A binder for this site on IbaG, the acid stress protein of Escherichia coli, had to satisfy a chemically mixed surface. Helices and strands placed acidic and basic side chains close together, alongside hydrophobic groups and polar backbone. Every structure and outcome here came from a prediction model rather than a measurement, and real binding may differ.

The target sequence was: MENNEIQSVLMNALSLQEVHVSGDGSHFQVIAVGELFDGMSRVKKQQTVYGPLMEYIADNRIHAVSIKAYTPAEWARDRKLNGF

The starting antibody Fv was: VH: QVQLVESGGGVVRPGRSLRLSCAASGFTFSSYYMNWVRQAPGKGLEWVAYIRSSGSEKYYRDSVKGRFTISRDDSKNTLYLQMNSLRTEDTAVYYCAREVELKTKQSGFWDTMNVWGLGTTVTVSS VL: DIVMTQSPLSLSVTPGEPASISCRSSQSLLDPYGINPIDWYLQKPGHSPQLLIYLAFNRASGVPDRFSGSGSGTEYTLKISRVEAEDVGVYYCMQRYYDKHTFGQGTKLEIK

Folding the sequences together gives this model.
């Protein structure tokens, strides 16, 4: 599965302001930024992003993925540390 | 090699403050969530707090909320725990622990406390 | 808060015999995606805790295959198929489904 396809799946399924996907074909890294995350726990944020990806993980189109989720306010603090 | 070394423990009276430090080496400190976990003498483990890699999110157990502040200085590869209004119940060995992303069999990657320091002792007594 | 209750609190085992430690949560830890967010730690005498099992079923790197985890919802089990002298220490389960992580009270394993 391509990085831009994962980005499109997430943007279509969730109300996100930004999605950044990187990977080497065996491990994908997802950064999701959205106001919907406000008030959510770390686990709930990850589950929210993980949900739209589950069918692709189950059928091996996505082998491995790590997820970081932020509100826009959290992302404003963290983006430089993540290379943005 | 990966190493975590706690310091700043000591003996203090109730109501006083201490600041614990955890010096990290052998890894890119800024990339990892960090935790404090404590253990009272003869007792079990008790989670205290964690902090996101950037410091943008902090969580505390209820009994320390408002008294303790977790923080980090990524330029010094150091995690901190500022402990104010100390109580006798806070007497414990305090460990810092690094979360590491570990792959699960059938799902994605999840952060788990896999690397622990040696601990520093805090005694709060009259 | 989620209470994690371990049973037994103390265990004395002859070398080569199996051991089983249970951990019960006060609320179900099963999320909608079937993830069981429970970790198992061993604290050997005089040492810091070490990770054994994460997310109920996954052995950490370097952990022998005689250790296994099982369970779902509110009931979780750590099994040691053949106890060895190096397995002595205190075993803890921990839930991390909620932001406020909680440990069980510990199970002390000793050799007979």
């Amino acid at each position: 599965m391509e990085n831009n396809e994962i980005q499109s799946v997430l943007m279509n399924a969730l109300s996100l302001q930004e999605v950044h996907v990187s990977g080497d074909g065996s491990h994908f890294q997802v950064i999701a930024v959205g106001e919907l995350f406000d008030g959510m726990s770390r686990v709930k944020k990850q589950q929210t992003v993980y949900g739209p990806l589950m069918e692709y993980i189950a059928d091996n189109r996505i082998h491995a993925v790590s997820i970081k989720a932020y509100t826009p306010a959290e992302w404003a603090r963290d983006r430089k540390l993540n290379g943005f | 090699q990966v190493q975590l070394v706690e310091s700043g423990g000591g003996v203090v009276r109730p109501g006083r403050s201490l600041r614990l430090s955890c010096a990290a080496s052998g890894f890119t400190f800024s990339s990892y969530y960090m935790n404090w976990v404590r253990q009272a003498p003869g007792k079990g483990l008790e989670w205290v707090a964690y902090i996101r890699s950037s410091g943008s999110e902090k969580y505390y157990r209820d009994s320390v909320k408002g008294r303790f502040t977790i923080s980090r200085d990524d330029s010094k590869n150091t995690l901190y725990l500022q402990m104010n209004s100390l109580r006798t119940e806070d007497t414990a060995v305090y460990y810092c622990a690094r979360e590491v992303e570990l792959k699960t069999k059938q799902s994605g990657f999840w952060d788990t406390m896999n690397v622990w320091g040696l601990g520093t002792t805090v005694t709060v007594s009259s | 808060d989620i209470v994690m209750t371990q049973s037994p609190l103390s265990l004395s085992v002859t070398p080569g015999e199996p051991a089983s430690i249970s951990c019960r949560s006060s609320q179900s830890l099963l999320d909608p995606y079937g993830i069981n967010p429970i970790d198992w730690y061993l604290q050997k005498p005089g040492h810091s805790p070490q990770l054994l099992i994460y997310l109920a079923f996954n052995r950490a790197s370097g952990v022998p295959d005689r250790f296994s985890g099982s369970g779902s919802g509110t009931e979780y089990t750590l099994k040691i198929s053949r106890v060895e002298a190096e397995d002595v220490g205190v075993y803890y389960c921990m839930q991390r489904y909620y932001d406020k992580h909680t440990f069980g009270q510990g199970t002390k394993l000793e050799i007979k």

Numbering runs sequentially along each chain, without an antibody scheme. Binder residues are marked VH or VL, and unmarked residues belong to IbaG.

The first step was VH S107G/VL P37F. The serine, in CDR-H3, only grazed Y50, and the proline, in CDR-L1, had no steady contact. The predicted gain was large, and both mutations entered the parent sequence, the best design so far. VH G107 formed a backbone-to-backbone hydrogen bond with V65, while VL F37 packed against V43. Glycine may have eased pairing with the strand as phenylalanine covered a hydrophobic spot, but their contributions were not separated.

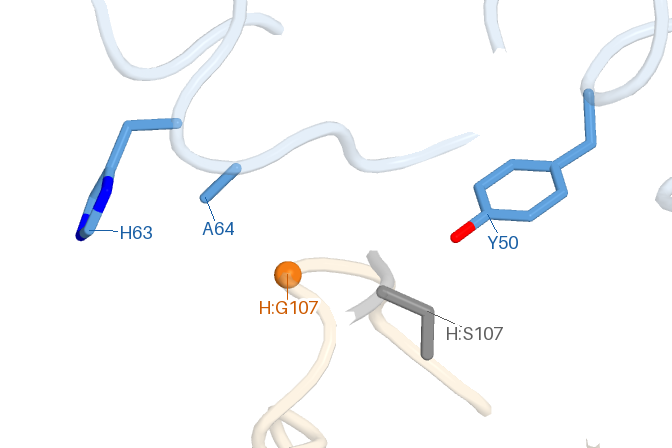
VH S107G is shown with Y50, H63 and A64, with the old side chain gray, the new residue orange and the target blue. Each close-up shows one of several predicted models, with close polar atoms joined by dashes; the text goes by what most predictions agree on, which may be fewer bonds.

VH R52K changed a CDR-H2 arginine that lay near K45, hydrogen-bonded to the A69 backbone, rested on Y70 and formed a salt bridge with E74. The modelled interaction got much weaker. Lysine kept all but the Y70 packing, and neighbouring serines lost contacts with R77. These modest changes did not clearly explain so large an effect.

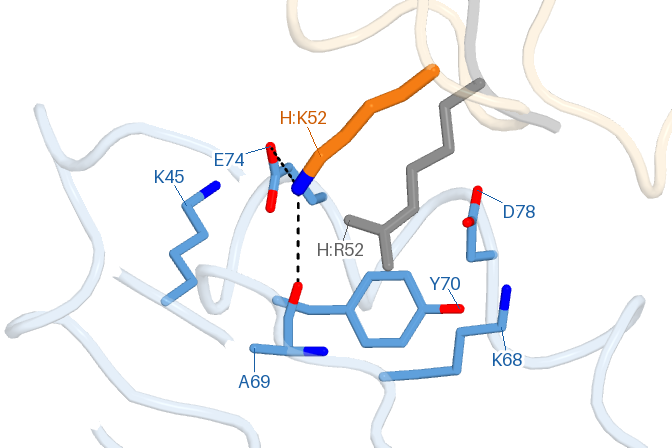
VH R52K is shown among K45, A69, Y70 and E74.

Next came VH S54D/E57Q/K103R. The serine had hydrogen-bonded to R77 and D78, the glutamate had paired with K45, and the lysine had bonded to H63. A large predicted loss followed. VH D54 bonded to Y70 but sat near D78, VH Q57 bonded to E74, and VH R103 stayed on H63. Repulsion from D78 and loss of the K45 salt bridge were both plausible causes.

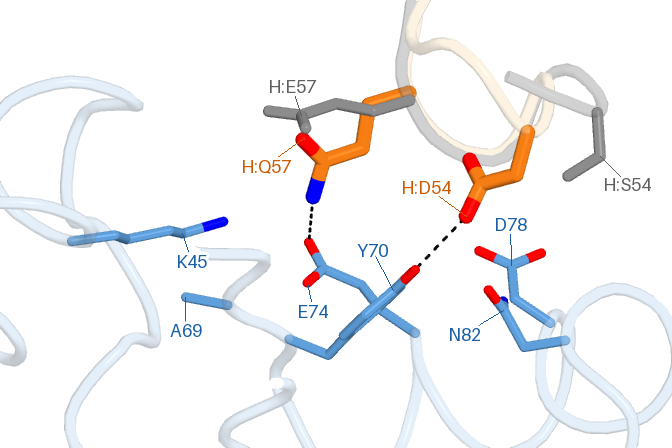
VH S54D/E57Q is shown with K45, Y70, E74 and D78, the old binder laid onto the new pose.

VH G55E replaced a glycine that just brushed R77. It was predicted to be tolerated, without advantage, and was not kept. The glutamate also scarcely reached R77, suggesting a position at the rim of the interface.

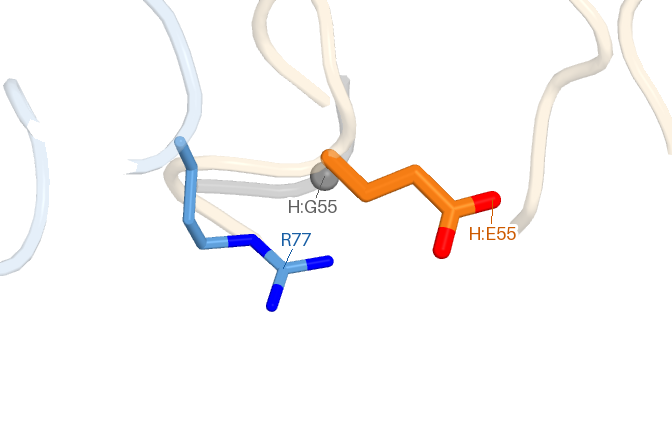
VH G55E is shown beside R77.

VH R52K/VH E101Y/VL D31N altered the arginine paired with E74 and the acids hydrogen-bonded to S66 and Q47, respectively. The combination was predicted to be severely damaging. The antibody could no longer be placed reliably on the target, so no structural explanation was possible, although VH R52K had already been costly alone.

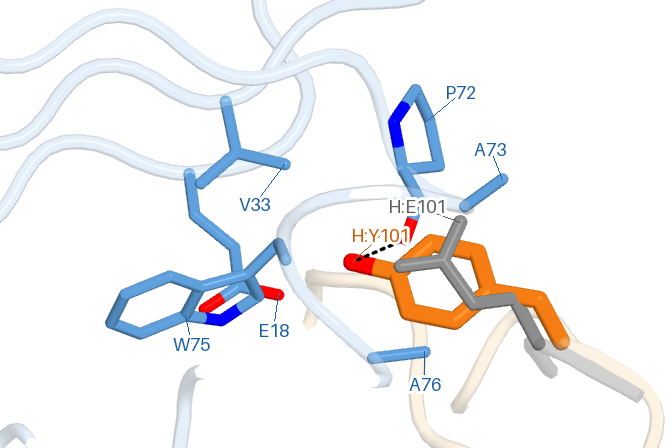
VH E101Y is shown with E18, V33, P72 and W75, the old binder laid onto the new pose.

In VH S54W/S56D, both original serines had touched R77 and bonded to D78, and the second also lay against E74. The modelled interaction became far weaker. VH W54 packed against D78 and L81, while VH D56 only skimmed R77. Losing the hydroxyl bonds to D78, or adding an acid near an acidic patch, may have been responsible.

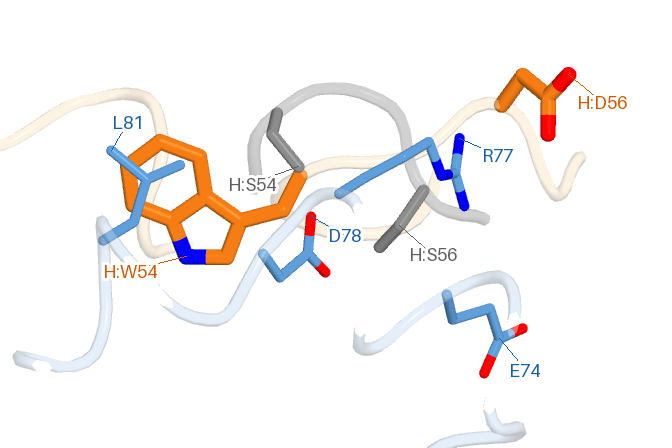
VH S54W/S56D is shown with E74, R77, D78 and L81.

VH G108I changed a CDR-H3 glycine that had only marginal contact with Y50 and V65. There was a slight predicted gain, and the mutation joined the parent sequence. Isoleucine settled against Y50, M54 and I57, probably burying hydrophobic helix surface, although the VH F109 backbone lost its bond to Q46.

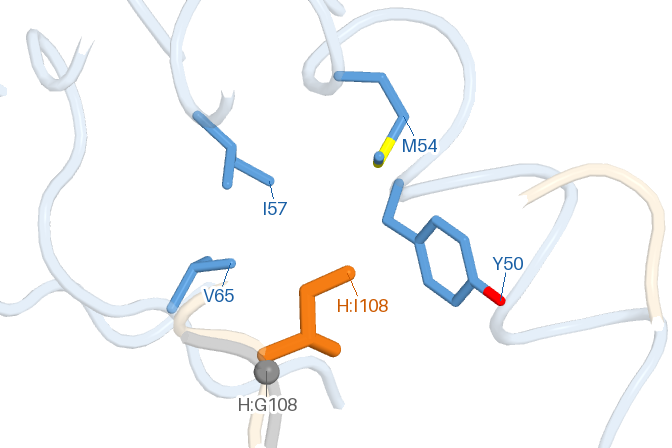
VH G108I is shown with Y50, M54, I57 and V65.

The following step, VH E99W/VL Y97V, replaced a glutamate salt-bridged to R42 and a tyrosine resting on V43. The predicted loss was large. Tryptophan lay against R42 but could not balance its charge, and the smaller valine hardly reached V43. Either change could have accounted for the result.

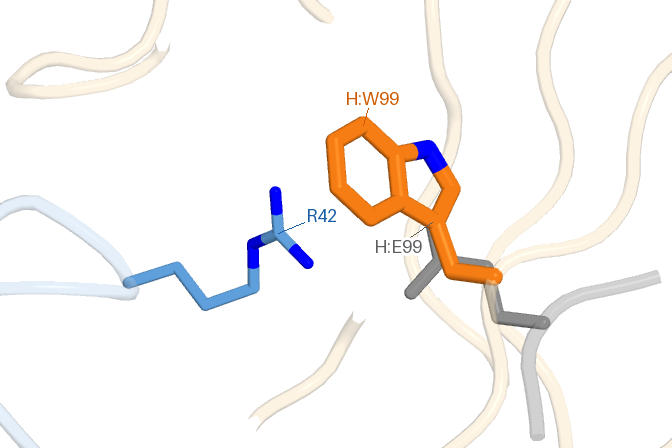
VH E99W is shown beside R42.

VH R52K/S53Y/K103E involved the arginine contacting A69, Y70 and E74, a serine bonded to D78, and a lysine that by now only grazed H63 and A64. It was predicted to be damaging. VH K52 kept the E74 bridge, VH Y53 packed against K68 and Y70, and VH E103 made little contact. Its earlier result made VH R52K the likeliest cause.

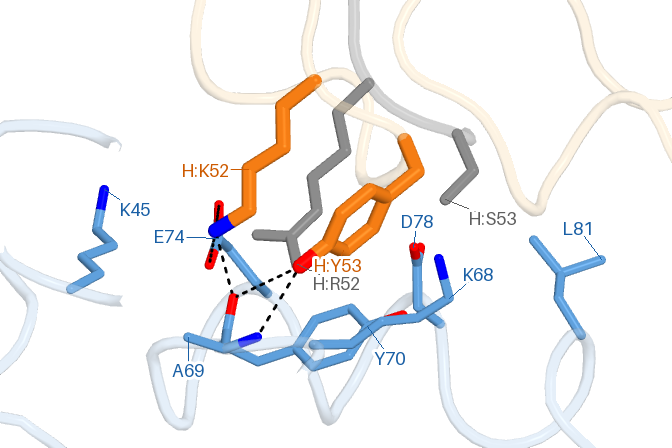
VH R52K/S53Y is shown with K68, A69, Y70, E74 and D78.

VH R52K/K103E changed the same arginine beside Y70 and E74 and the same lysine near H63, leaving VH S53 alone. The modelled interaction weakened greatly. VH K52 again held E74 without Y70, and VH E103 remained peripheral. The milder loss in the preceding step suggested that VH Y53 had helped in that setting.

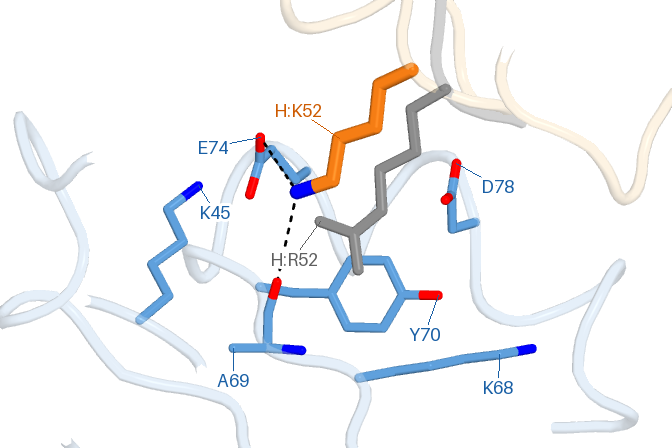
VH R52K is shown with K45, Y70, E74 and D78.

VH Y33D/R52K/K103E combined that pair with a mutation of the CDR-H1 tyrosine lying against R42. This gave a predicted loss. VH D33 formed a salt bridge with R42, while VH K52 lacked the arginine's A69 and Y70 contacts. The new charge pair may have partly offset the cost of the other mutations.

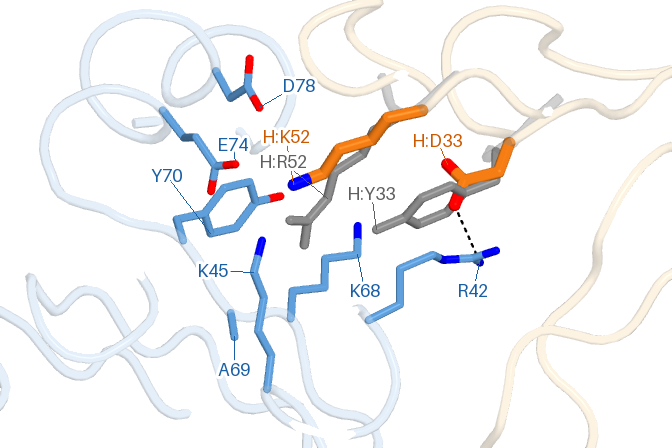
VH Y33D/R52K is shown with R42, K45, A69, Y70 and E74.

VH Y33S/S54M removed the ring against R42 and the hydroxyl bonded to D78. The modelled interaction was essentially unchanged, and the parent sequence stood. VH S33 had no steady contact, but VH Y59 and VL D99 packed against R42, and VH M54 lay along D78, L81 and N82. The new packing may have compensated for what was lost.

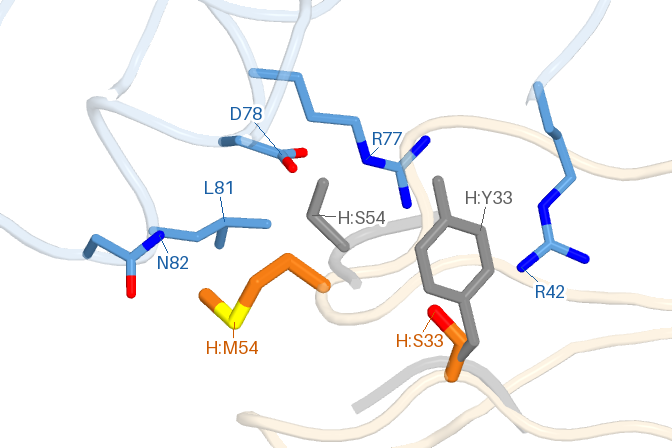
VH Y33S/S54M is shown with R42, D78, L81 and N82.

Then came VH S53Y/VH K103E/VL R96V. The serine had bonded to D78, the lysine had skimmed H63 and A64, and the arginine had scarcely met V43. The set was predicted to be advantageous and was carried forward. VH Y53 packed against Y70, VH E103 hydrogen-bonded to H27 and H63 and touched A64, and VL V96 stayed marginal. Aromatic packing and a carboxylate suited to the histidines were plausible reasons, though no mutation was tested alone.

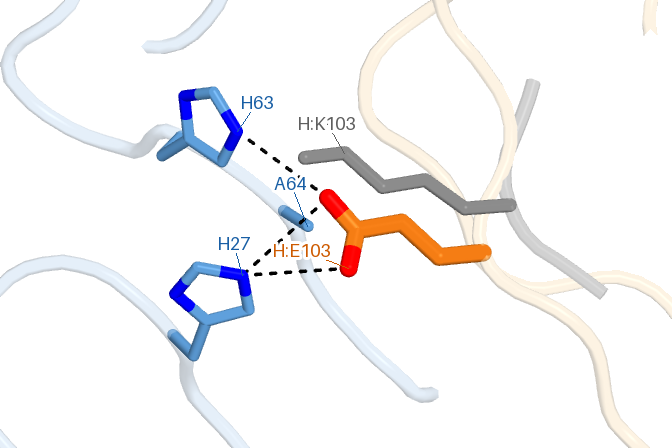
VH K103E is shown with H27, H63 and A64.

VH R52S shortened the arginine, which still sat near K45 and bonded to A69 and E74. It was predicted to be tolerated but was not adopted. Serine made no steady contact, while VH Y53 gained packing against K68. The arginine thus seemed dispensable in this parent sequence, perhaps because VH Y53 now covered Y70.

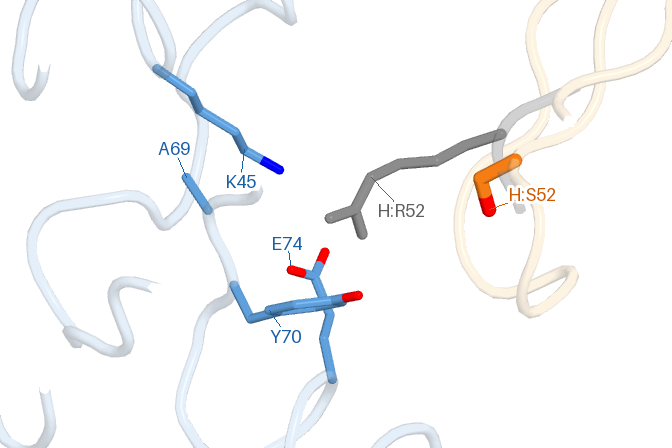
VH R52S is shown with K45, A69, Y70 and E74.

VH Y33D/R52E/F109S changed the tyrosine on R42, the arginine paired with E74, and a phenylalanine spread across H27, A64, V65 and S66. The modelled interaction got weaker. VH D33 paired with R42, VH E52 had no steady partner, and VH S109 kept the V65 backbone bond but packed only against S66. Uncovering the strand surface may have contributed, as may the lost bridge between VH E57 and K45.

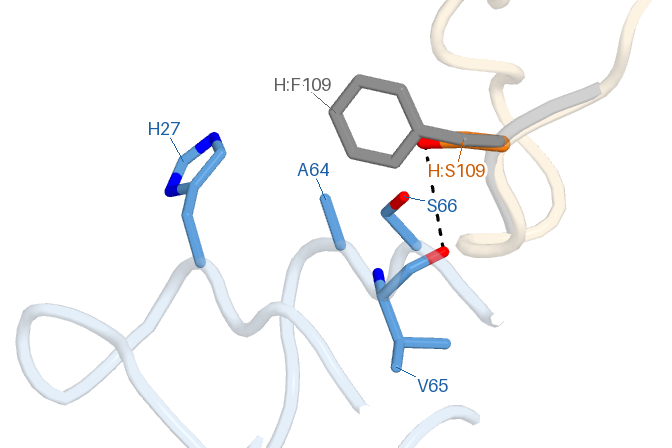
VH F109S is shown with H27, A64, V65 and S66.

VH S56W/E99W/E103N replaced a serine bonded to E74, the glutamate paired with R42, and the glutamate bonded to H27 and H63. The result was a predicted loss. VH W56 lay against E74 and R77, VH W99 lay against R42, and VH N103 hardly engaged the histidines. Added bulk apparently did not make up for the missing polar bonds.

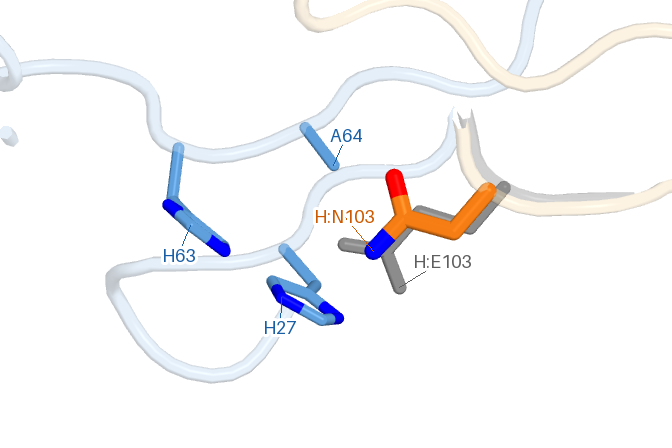
VH E103N is shown with H27, H63 and A64.

VH Y53D/D111R altered the tyrosine against Y70 and an aspartate salt-bridged to R42. The pair was predicted to be neutral and was not retained. VH D53 sat near the like-charged D78, and VH R111 made only glancing contacts. VH S54 gained a bond to E74 and VH W110 packed against R42, but the contacts did not readily explain this tolerance.

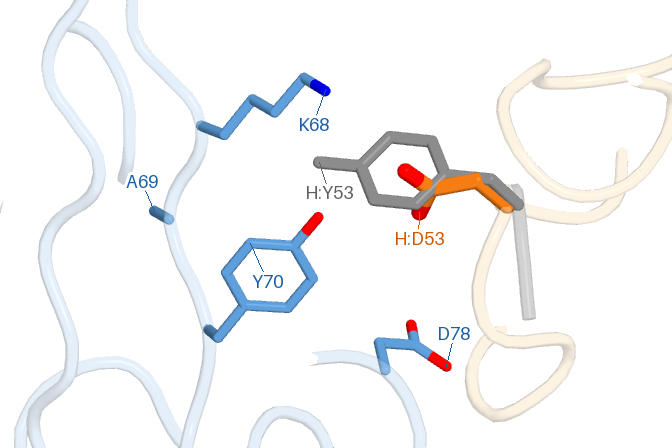
VH Y53D is shown with K68, A69, Y70 and D78.

The best design overall carried VH S53Y/K103E/S107G/G108I and VL P37F/R96V. It showed a large predicted gain over the start, with a confidently modelled interface.

Its sequence was: VH: QVQLVESGGGVVRPGRSLRLSCAASGFTFSSYYMNWVRQAPGKGLEWVAYIRYSGSEKYYRDSVKGRFTISRDDSKNTLYLQMNSLRTEDTAVYYCAREVELETKQGIFWDTMNVWGLGTTVTVSS VL: DIVMTQSPLSLSVTPGEPASISCRSSQSLLDPYGINFIDWYLQKPGHSPQLLIYLAFNRASGVPDRFSGSGSGTEYTLKISRVEAEDVGVYYCMQVYYDKHTFGQGTKLEIK

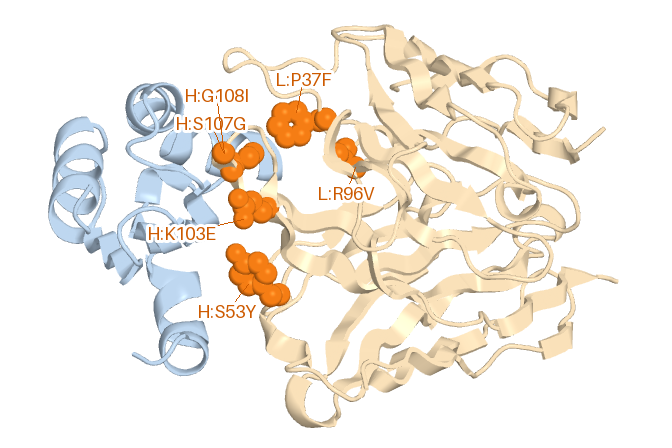
The whole final complex is shown with IbaG pale blue, the antibody pale orange and side chains that differ from the start as orange spheres.

For this target, the predictions favored a CDR-H3 that paired its backbone with V65 through VH G107 and VH F109, with the phenylalanine ring covering the adjacent strand surface. They favored hydrophobic or aromatic side chains on the helical face, with VH I108 against Y50 and VL F37 and VL Y97 against V43, as well as tyrosine at VH 53 against Y70. Acids suited VH 99 opposite R42, VH 57 opposite K45, and VH 103 beside H27 and H63. Apart from VH I108, these preferences rested on combined mutations.

The predictions argued most directly against lysine at VH 52, although serine was tolerated there in a later background. Tryptophan at VH 99, aspartate at VH 54 or VH 56, and serine at VH 109 appeared only in combinations with predicted losses and also looked worth avoiding. There was more latitude at VH 55 and, in particular pairings, at VH 33, VH 53, VH 54 and VH 111.